# A nanobody against a CoA-binding domain-containing protein

The nanobody covers a mostly helical patch of its target, a CoA-binding domain-containing protein. Loops complete the surface, which mixes nonpolar, aromatic and charged side chains.

Target sequence, possibly one domain of the protein: MKTLVIGATTNKERYAYKAIHSLVDKSHQVVAIGVKPGMALDVIIETEKLPFKGIDTVTLYINPKVQQEYYEYIVSLHPRRVIFNPGTENPEFYSILEKNNIQYEVACTLVLLATNQY

Starting nanobody: EVQLVESGGGLVQPGGSLRLSCAASGFTDEILFMAWYRQAPGKGRELVAGILSTGHITYADSVKGRFTISRDNAKNTLYLQMNSLRPEDTAVYYCAALVFIRSGRLRPKMYWGQGTLVTVSS

The two are predicted to dock like this:
Amino acid sequence: MKTLVIGATTNKERYAYKAIHSLVDKSHQVVAIGVKPGMALDVIIETEKLPFKGIDTVTLYINPKVQQEYYEYIVSLHPRRVIFNPGTENPEFYSILEKNNIQYEVACTLVLLATNQY
Amino acid sequence: EVQLVESGGGLVQPGGSLRLSCAASGFTDEILFMAWYRQAPGKGRELVAGILSTGHITYADSVKGRFTISRDNAKNTLYLQMNSLRPEDTAVYYCAALVFIRSGRLRPKMYWGQGTLVTVSS
């Protein structure tokens, strides 16, 4: 499933990098946005909110304050779901997603992948 | 050999408390996420509480304020303190550990314990 990772990084110790690695290993199409340009495996980390098409899932590795800049953008992508990883929980954003008929779940992306629930 | 061994389940009255323990052994890879899941009869397995290797903690809404997850790194043991127990907390509770396996392929692997039964009943 085509996945946008927001909060992407080249730092292999970070959960966002591990998520990109696991998504690619499981043959999911991945696009990524982060604060610094670079590459995680073969995935280019964009620094701008590009108008990606066909996004099924947005997975968040950014805190609630940073998320405020992404509300309108993420809604504009019309994903099937948004995943809030531990540390990214945001009830304000849950309300926005609900009003726009976008599903969300509070979950660890790596656990969903490990358990074949992604 | 990787093992997760739960203990501390049992029968308790509503409003009571239990403390679950999970001893982890045999892990050669870093444990990225340790958690308690539960499965009630006729339901799917659900996350109760989890702790990342970074220290970030998450709880299911249904247990927030009543349950506390903690980890003793010296003993490599995960705990779940369950207070103000309710009949709907009745379930088999499973300890789980997520690792990123490096043996030939880099991918996430979830290990599970055998489970410990918690029954909350008058």

Every structure and effect on binding here is a computed best guess, not a measurement. Each round alters the working design, meaning the best one so far. Residues are numbered sequentially along each chain, and all changes fall in the nanobody's binding loops, CDR1, CDR2 and CDR3.

## Across the three binding loops

Does methionine in place of Leu32, in CDR1, give the target a stronger partner than the starting design? No, a weaker one is predicted. Methionine is more flexible than leucine, but neither design has a reliable position on the target, so contacts cannot explain the result.

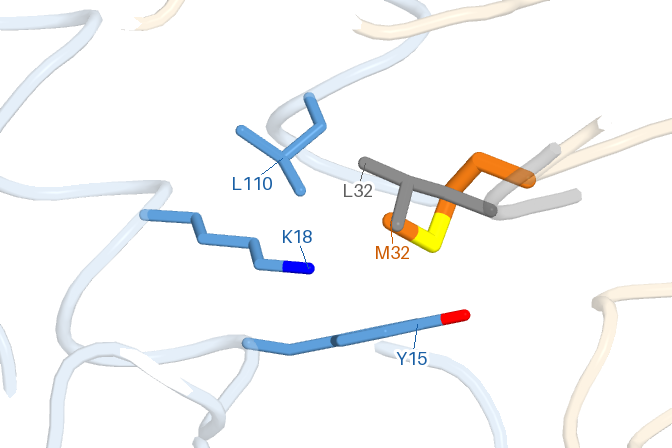
Methionine in place of Leu32 with target Tyr15, Lys18 and Leu110, showing the old side chain in gray, the new in orange and the target's residues in blue. In every panel, a dashed line is a polar contact in that particular model; the text goes by what most predictions agree on, which may be fewer bonds.

Is methionine in place of Ser53, in CDR2, worth pursuing? No, it is expected to bind worse. A small hydrogen-bonding side chain becomes a long nonpolar one, though what either touches is uncertain.

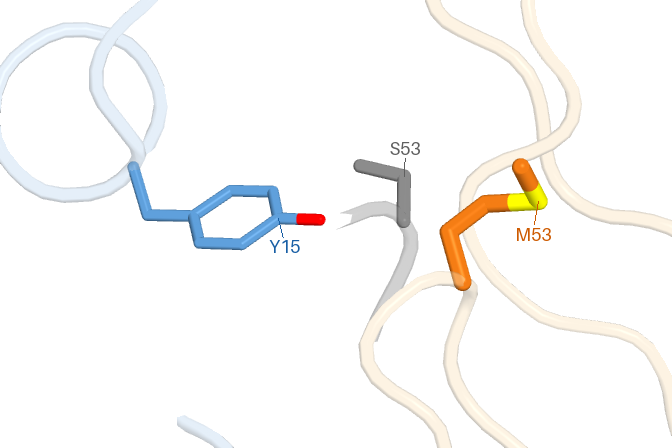
Methionine in place of Ser53, with target Tyr15.

With histidine in place of Thr54 in CDR2 and phenylalanine in place of Leu98 in CDR3, how does the nanobody compare with the working design? Its modelled binding is worse. Both changes add bulky rings, and their effects cannot be separated.

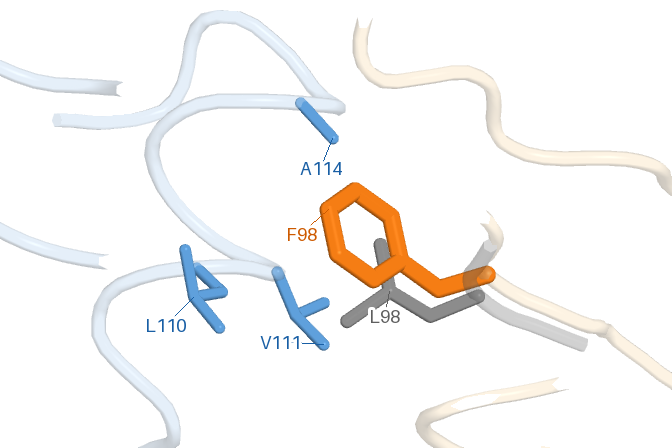
Phenylalanine in place of Leu98, with target Leu110, Val111 and Ala114.

Does asparagine in place of Phe100, in CDR3, tighten or loosen binding? It loosens it, going by the prediction. Losing a broad aromatic surface may matter, but there are no dependable contacts to confirm this.

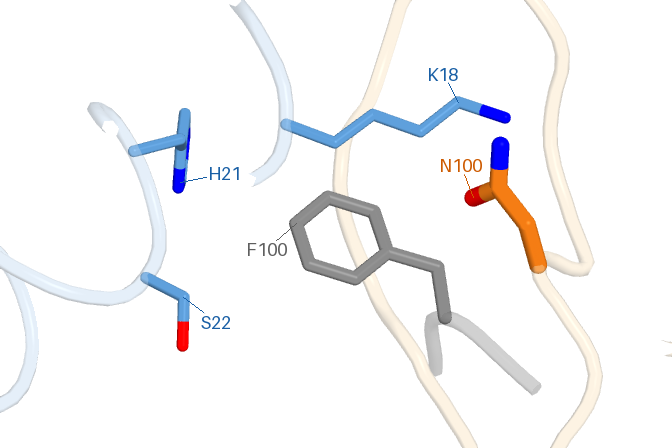
Asparagine in place of Phe100, with target Lys18, His21 and Ser22.

Would aspartate in place of Leu98 be a gain or a loss? A predicted loss. Burying a charge is costly, which could count against aspartate in this part of CDR3, although the placement remains unsettled.

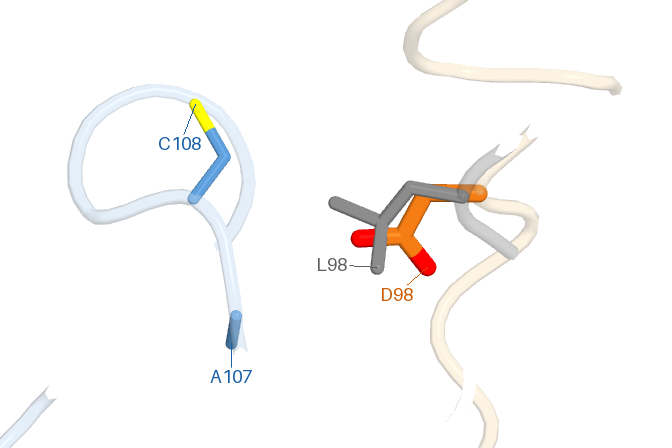
Aspartate in place of Leu98, with target Ala107 and Cys108 and the old nanobody overlaid on the new pose.

Can glycine in place of Leu52, in CDR2, make the nanobody a stronger partner? No, it is computed to be weaker. Glycine removes a nonpolar side chain and frees the backbone, and the uncertain structures cannot tell us which matters.

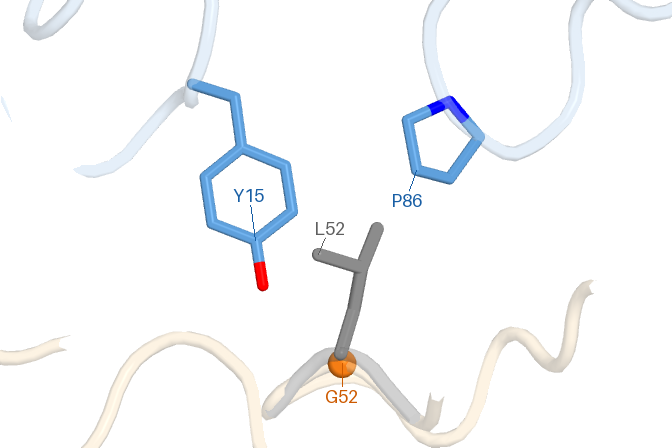
Glycine in place of Leu52, with target Tyr15 and Pro86.

Is aspartate in place of Leu32 worth taking further? No, predicted binding is worse. Since nonpolar methionine also falls short, this CDR1 position may depend on shape as well as polarity.

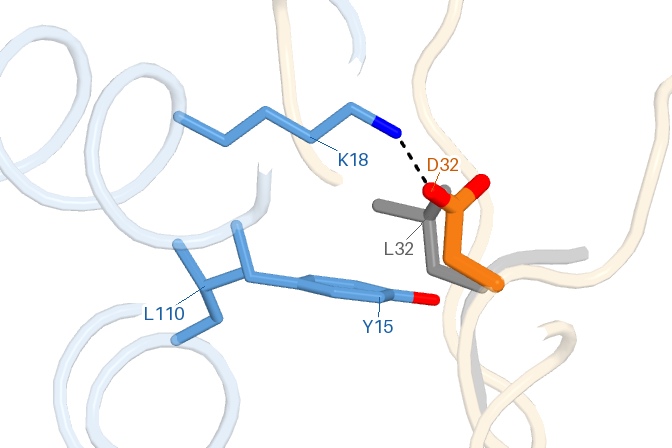
Aspartate in place of Leu32, with target Tyr15, Lys18 and Leu110.

How does aspartate in place of Ser53 compare with the working design? It is modelled to bind worse. Both replacements tried at this CDR2 position are larger than serine and lack its hydroxyl, so either feature might be responsible.

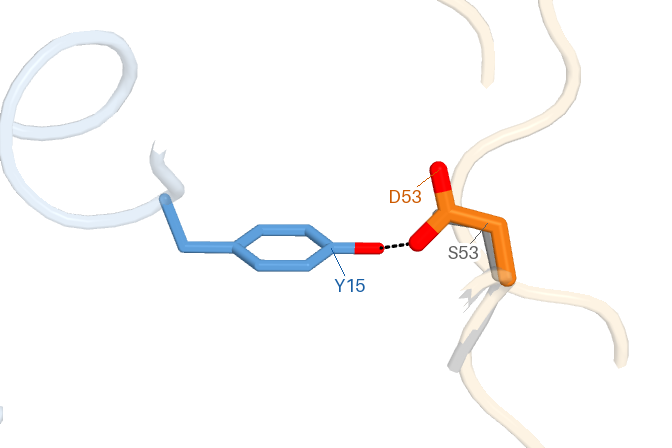
Aspartate in place of Ser53, with target Tyr15.

With tryptophan in place of Leu52 and methionine in place of Thr54, is binding tightened or loosened? Loosened, as modelled. The extra bulk could crowd CDR2, but neither change is tested alone.

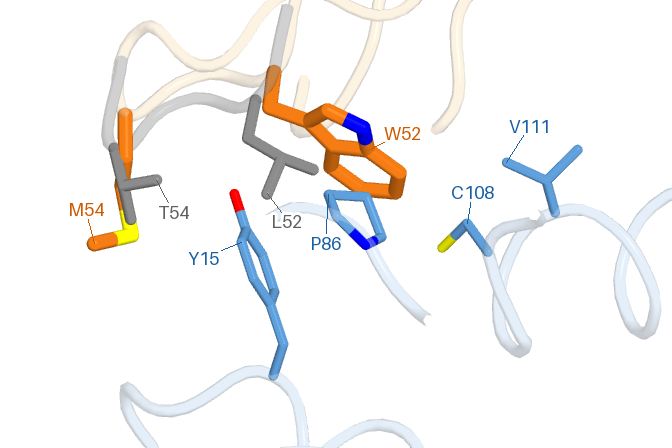
Tryptophan in place of Leu52 and methionine in place of Thr54, with target Tyr15, Pro86, Cys108 and Val111.

Is isoleucine in place of Leu32 a gain or a loss? A computed loss. Isoleucine matches leucine in size but branches nearer the backbone. All three replacements at this CDR1 position trail leucine, suggesting that its particular shape counts.

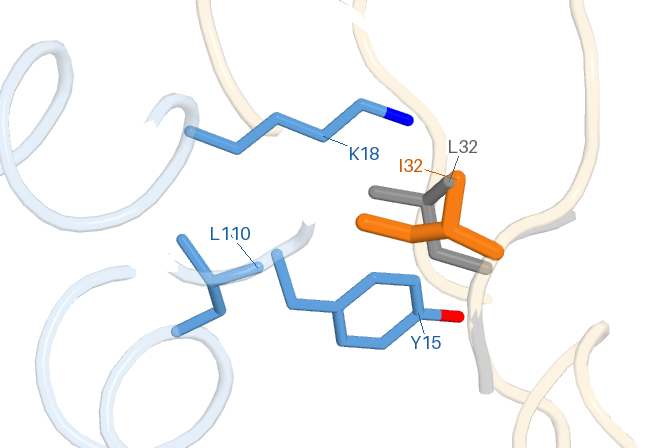
Isoleucine in place of Leu32, with target Tyr15, Lys18 and Leu110.

Would arginine in place of Pro108, in CDR3, give the target a stronger partner? No, a weaker one is expected. Trading a rigid ring for a long, charged chain may disturb the loop, though no trustworthy contacts show this.

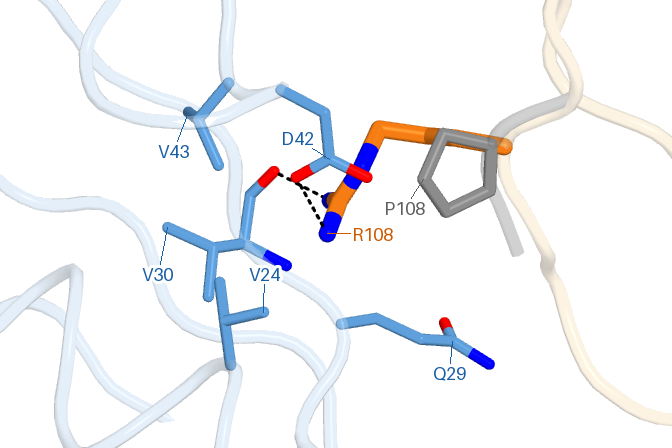
Arginine in place of Pro108, with target Val24, Gln29 and Asp42 and the old nanobody overlaid on the new pose.

Is it worth pursuing leucine in place of Ser53 together with asparagine in place of Phe100? No, the pair is predicted to bind worse. The CDR3 asparagine already fares poorly alone, and the CDR2 leucine does not rescue it. The starting sequence remains the working design, and no variant so far has a dependable placement.

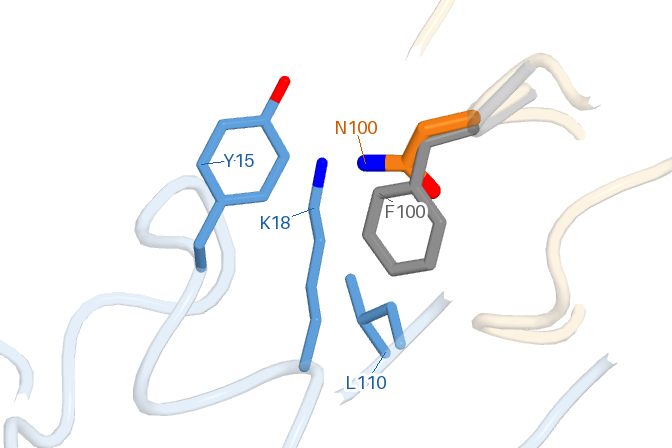
Asparagine in place of Phe100, with target Tyr15, Lys18 and Leu110 and the old nanobody overlaid on the new pose.

## CDR3 and its neighboring loops

With proline in place of Leu106, in CDR3, how does binding compare? It is predicted to be far better, and this becomes the working design. The nanobody now takes a well-defined position, with its Pro106 resting against target His21. Proline restricts the backbone, so the benefit may come from shaping CDR3 as much as from that contact.

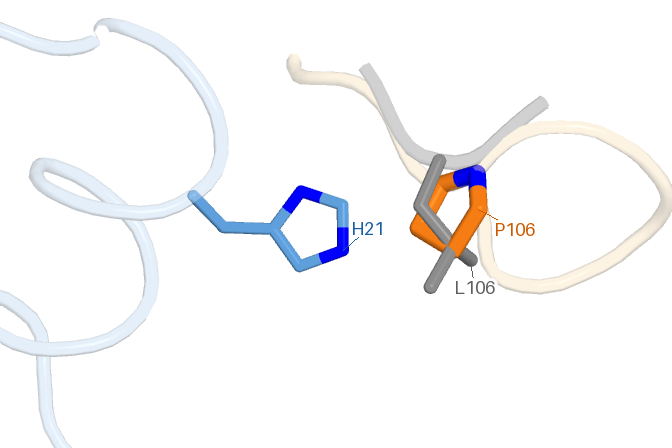
Proline in place of Leu106, with target His21.

Do asparagine in place of His56 in CDR2 and lysine in place of Arg102 in CDR3 tighten or loosen binding? Seemingly neither: the prediction is about the same, and the working design stays. His56 lies against target Gly87, while asparagine touches both Pro86 and Gly87. Lysine keeps arginine's salt bridge to target Glu13 and avoids its close approach to the like-charged target Lys18. Preserving the main contacts may be why so little shifts.

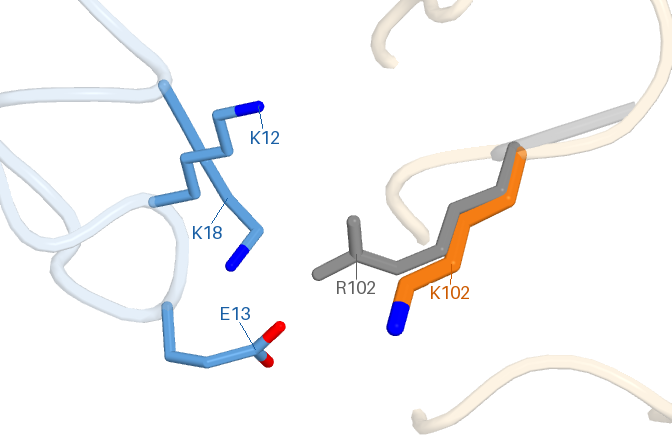
Lysine in place of Arg102, with target Lys12, Glu13 and Lys18.

Would proline in place of Phe33, in CDR1, be a gain or a loss? A large predicted loss. Phe33 sits against target Val111, whereas the proline variant can no longer be placed reliably. Proline lacks a backbone hydrogen-bond donor and may force an unsuitable shape here.

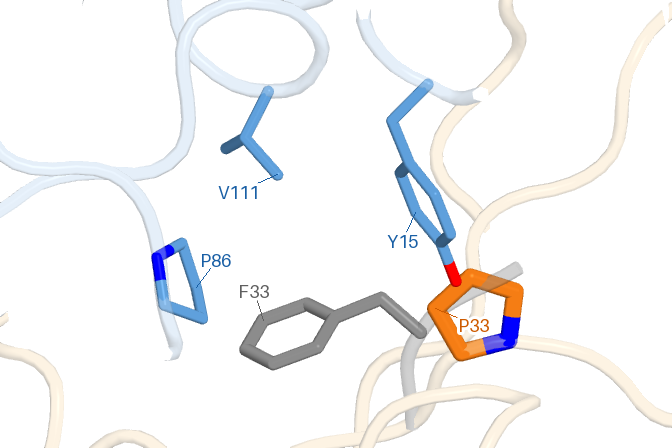
Proline in place of Phe33, overlaid on the earlier design's pose, with target Tyr15, Pro86 and Val111.

Does tryptophan in place of Phe100, in CDR3, offer the target a stronger partner? Yes, a far stronger one by prediction, and the change is carried forward. Phenylalanine contacts target Lys18, while the larger tryptophan spans both Lys18 and His21, on the same face of a helix. Elsewhere, nanobody Glu30 gains a salt bridge to target Lys18, and the backbone of nanobody Pro106 gains a hydrogen bond to target His21. Taken with the asparagine result, this suggests that a broad ring suits the site and helps settle the surrounding loops.

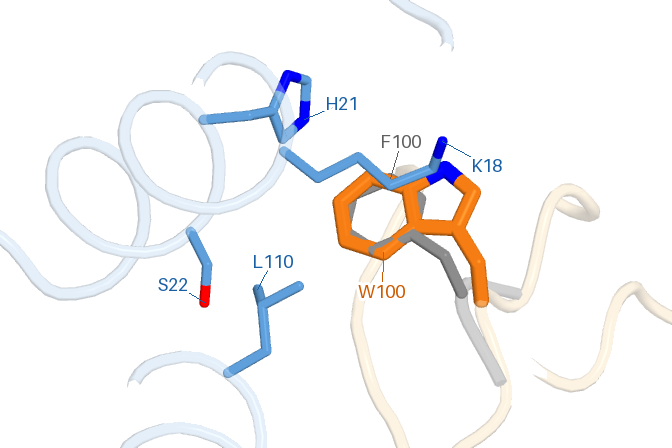
Tryptophan in place of Phe100, with target Lys18, His21, Ser22 and Leu110.

## The target's loops and the helix around Val111

Is glutamate in place of Thr58 in CDR2, combined with serine in place of Pro108 in CDR3, worth pursuing? No, its computed binding is far worse. Thr58 touches target Pro86 and hydrogen-bonds to Glu89, whereas glutamate only grazes target Val106, Ala107 and Cys108. Pro108 nestles against target Ser22, Leu110 and Ala114, but serine merely brushes Ser22 and Ala114.

Nanobody Met110 also loses its contacts with target Val111 and Thr115, although nanobody Arg105 gains one with target His21. The lost nonpolar packing is a plausible cause, but neither change can be blamed alone.

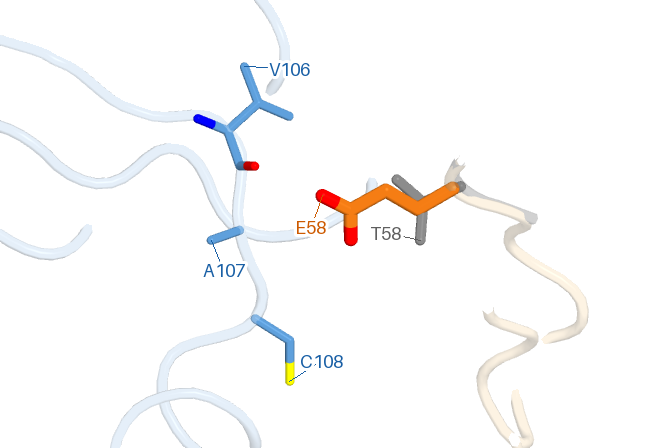
Glutamate in place of Thr58, with target Val106, Ala107 and Cys108 and the old nanobody overlaid on the new pose.

With tryptophan in place of Glu30 in CDR1 and arginine in place of His56 in CDR2, how does the nanobody compare? It is expected to bind far worse. Glu30 forms a salt bridge with target Lys18, despite lying near the like-charged target Glu13, while tryptophan only leans on Lys18.

In the working design, His56 now touches target Pro86 and Gly87 and hydrogen-bonds to the Gly87 backbone. Arginine keeps the packing without that bond. Nanobody Arg102 is no longer close to the positive target Lys18, but the lost polar links probably outweigh any such relief. Each change's share is unknown.

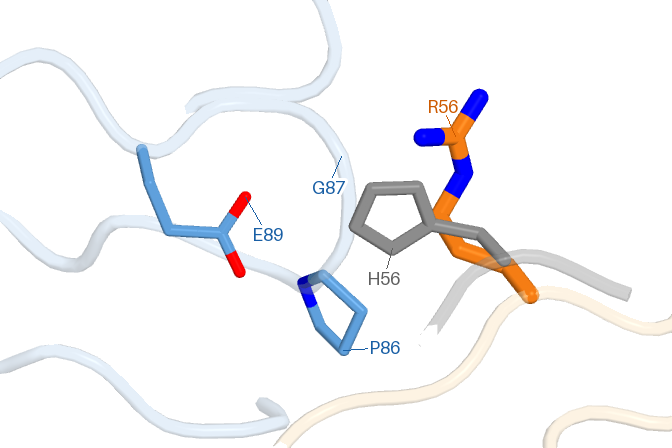
Arginine in place of His56, with target Pro86, Gly87 and Glu89.

Would glutamate in place of Phe33 in CDR1, with methionine in place of Lys109 in CDR3, be a gain or a loss? A predicted gain, and both changes are kept. Phe33 rests on target Val111, while glutamate only skims Cys108 and Val111. At nanobody position 109, lysine and methionine alike scarcely reach target Ala114.

Nanobody Thr58 loses its contact with target Pro86 and its hydrogen bond to Glu89, and nanobody Pro106 loses its hydrogen bond to target His21. These contacts do not explain the improvement, and neither change can take the credit alone.

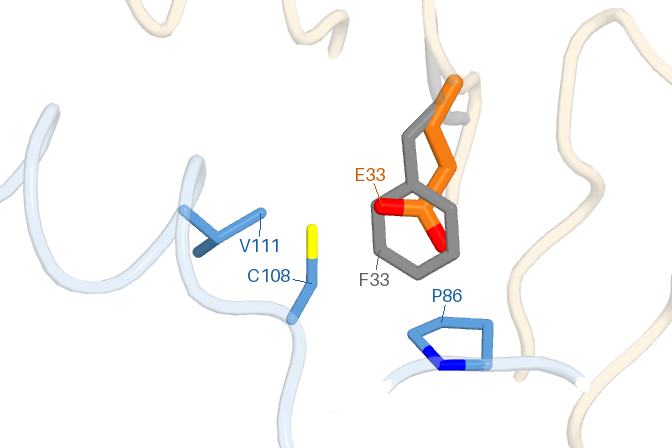
Glutamate in place of Phe33, with target Pro86, Cys108 and Val111.

## The whole interface

The best design overall carries glutamate in place of Phe33, tryptophan in place of Phe100, proline in place of Leu106 and methionine in place of Lys109. It is predicted to bind far better than the start, and its interface is modelled with confidence.

Final nanobody: EVQLVESGGGLVQPGGSLRLSCAASGFTDEILEMAWYRQAPGKGRELVAGILSTGHITYADSVKGRFTISRDNAKNTLYLQMNSLRPEDTAVYYCAALVWIRSGRPRPMMYWGQGTLVTVSS

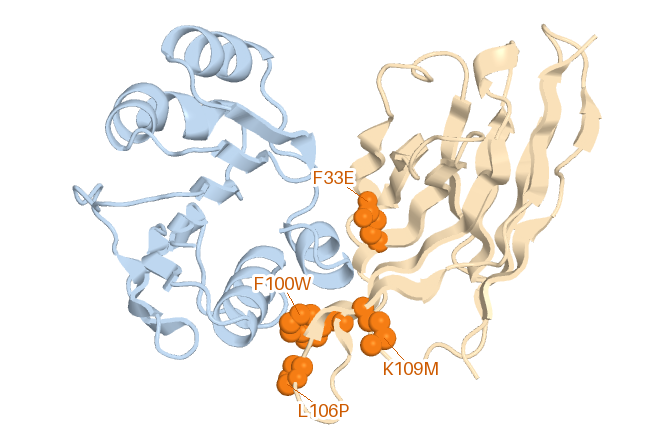
The final complex, with the target in pale blue, the nanobody in pale orange and side chains that differ from the start as orange spheres.

The predictions most clearly favor a CDR3 fitted to the target helix bearing Lys18 and His21. That means a broad aromatic ring at nanobody position 100 and proline at 106, each supported by a single change. Nanobody Leu98, Pro108 and Met110 supply nonpolar cover for target Leu110, Val111, Ala114 and Thr115.

Around target Tyr15, the models favor leucines at nanobody positions 32 and 52 for packing, and a small serine at 53 for hydrogen bonding. Nanobody His56 bonds to the backbone of target Gly87. Complementary charges complete the interface: nanobody Glu30, Arg102 and Arg105 pair with target Lys18, Glu13 and Asp25, respectively. Asparagine at 56 together with lysine at 102 appears tolerable.

The predictions argue against proline at nanobody position 33, aspartate at 98, asparagine at 100 and the replacement of Pro108. They also disfavor changing Glu30 and His56 together at the cost of their polar bonds. Keeping nanobody Leu32, Leu52 and Ser53 looks prudent, though the evidence there, as in all the early rounds, comes from designs whose position on the target is uncertain.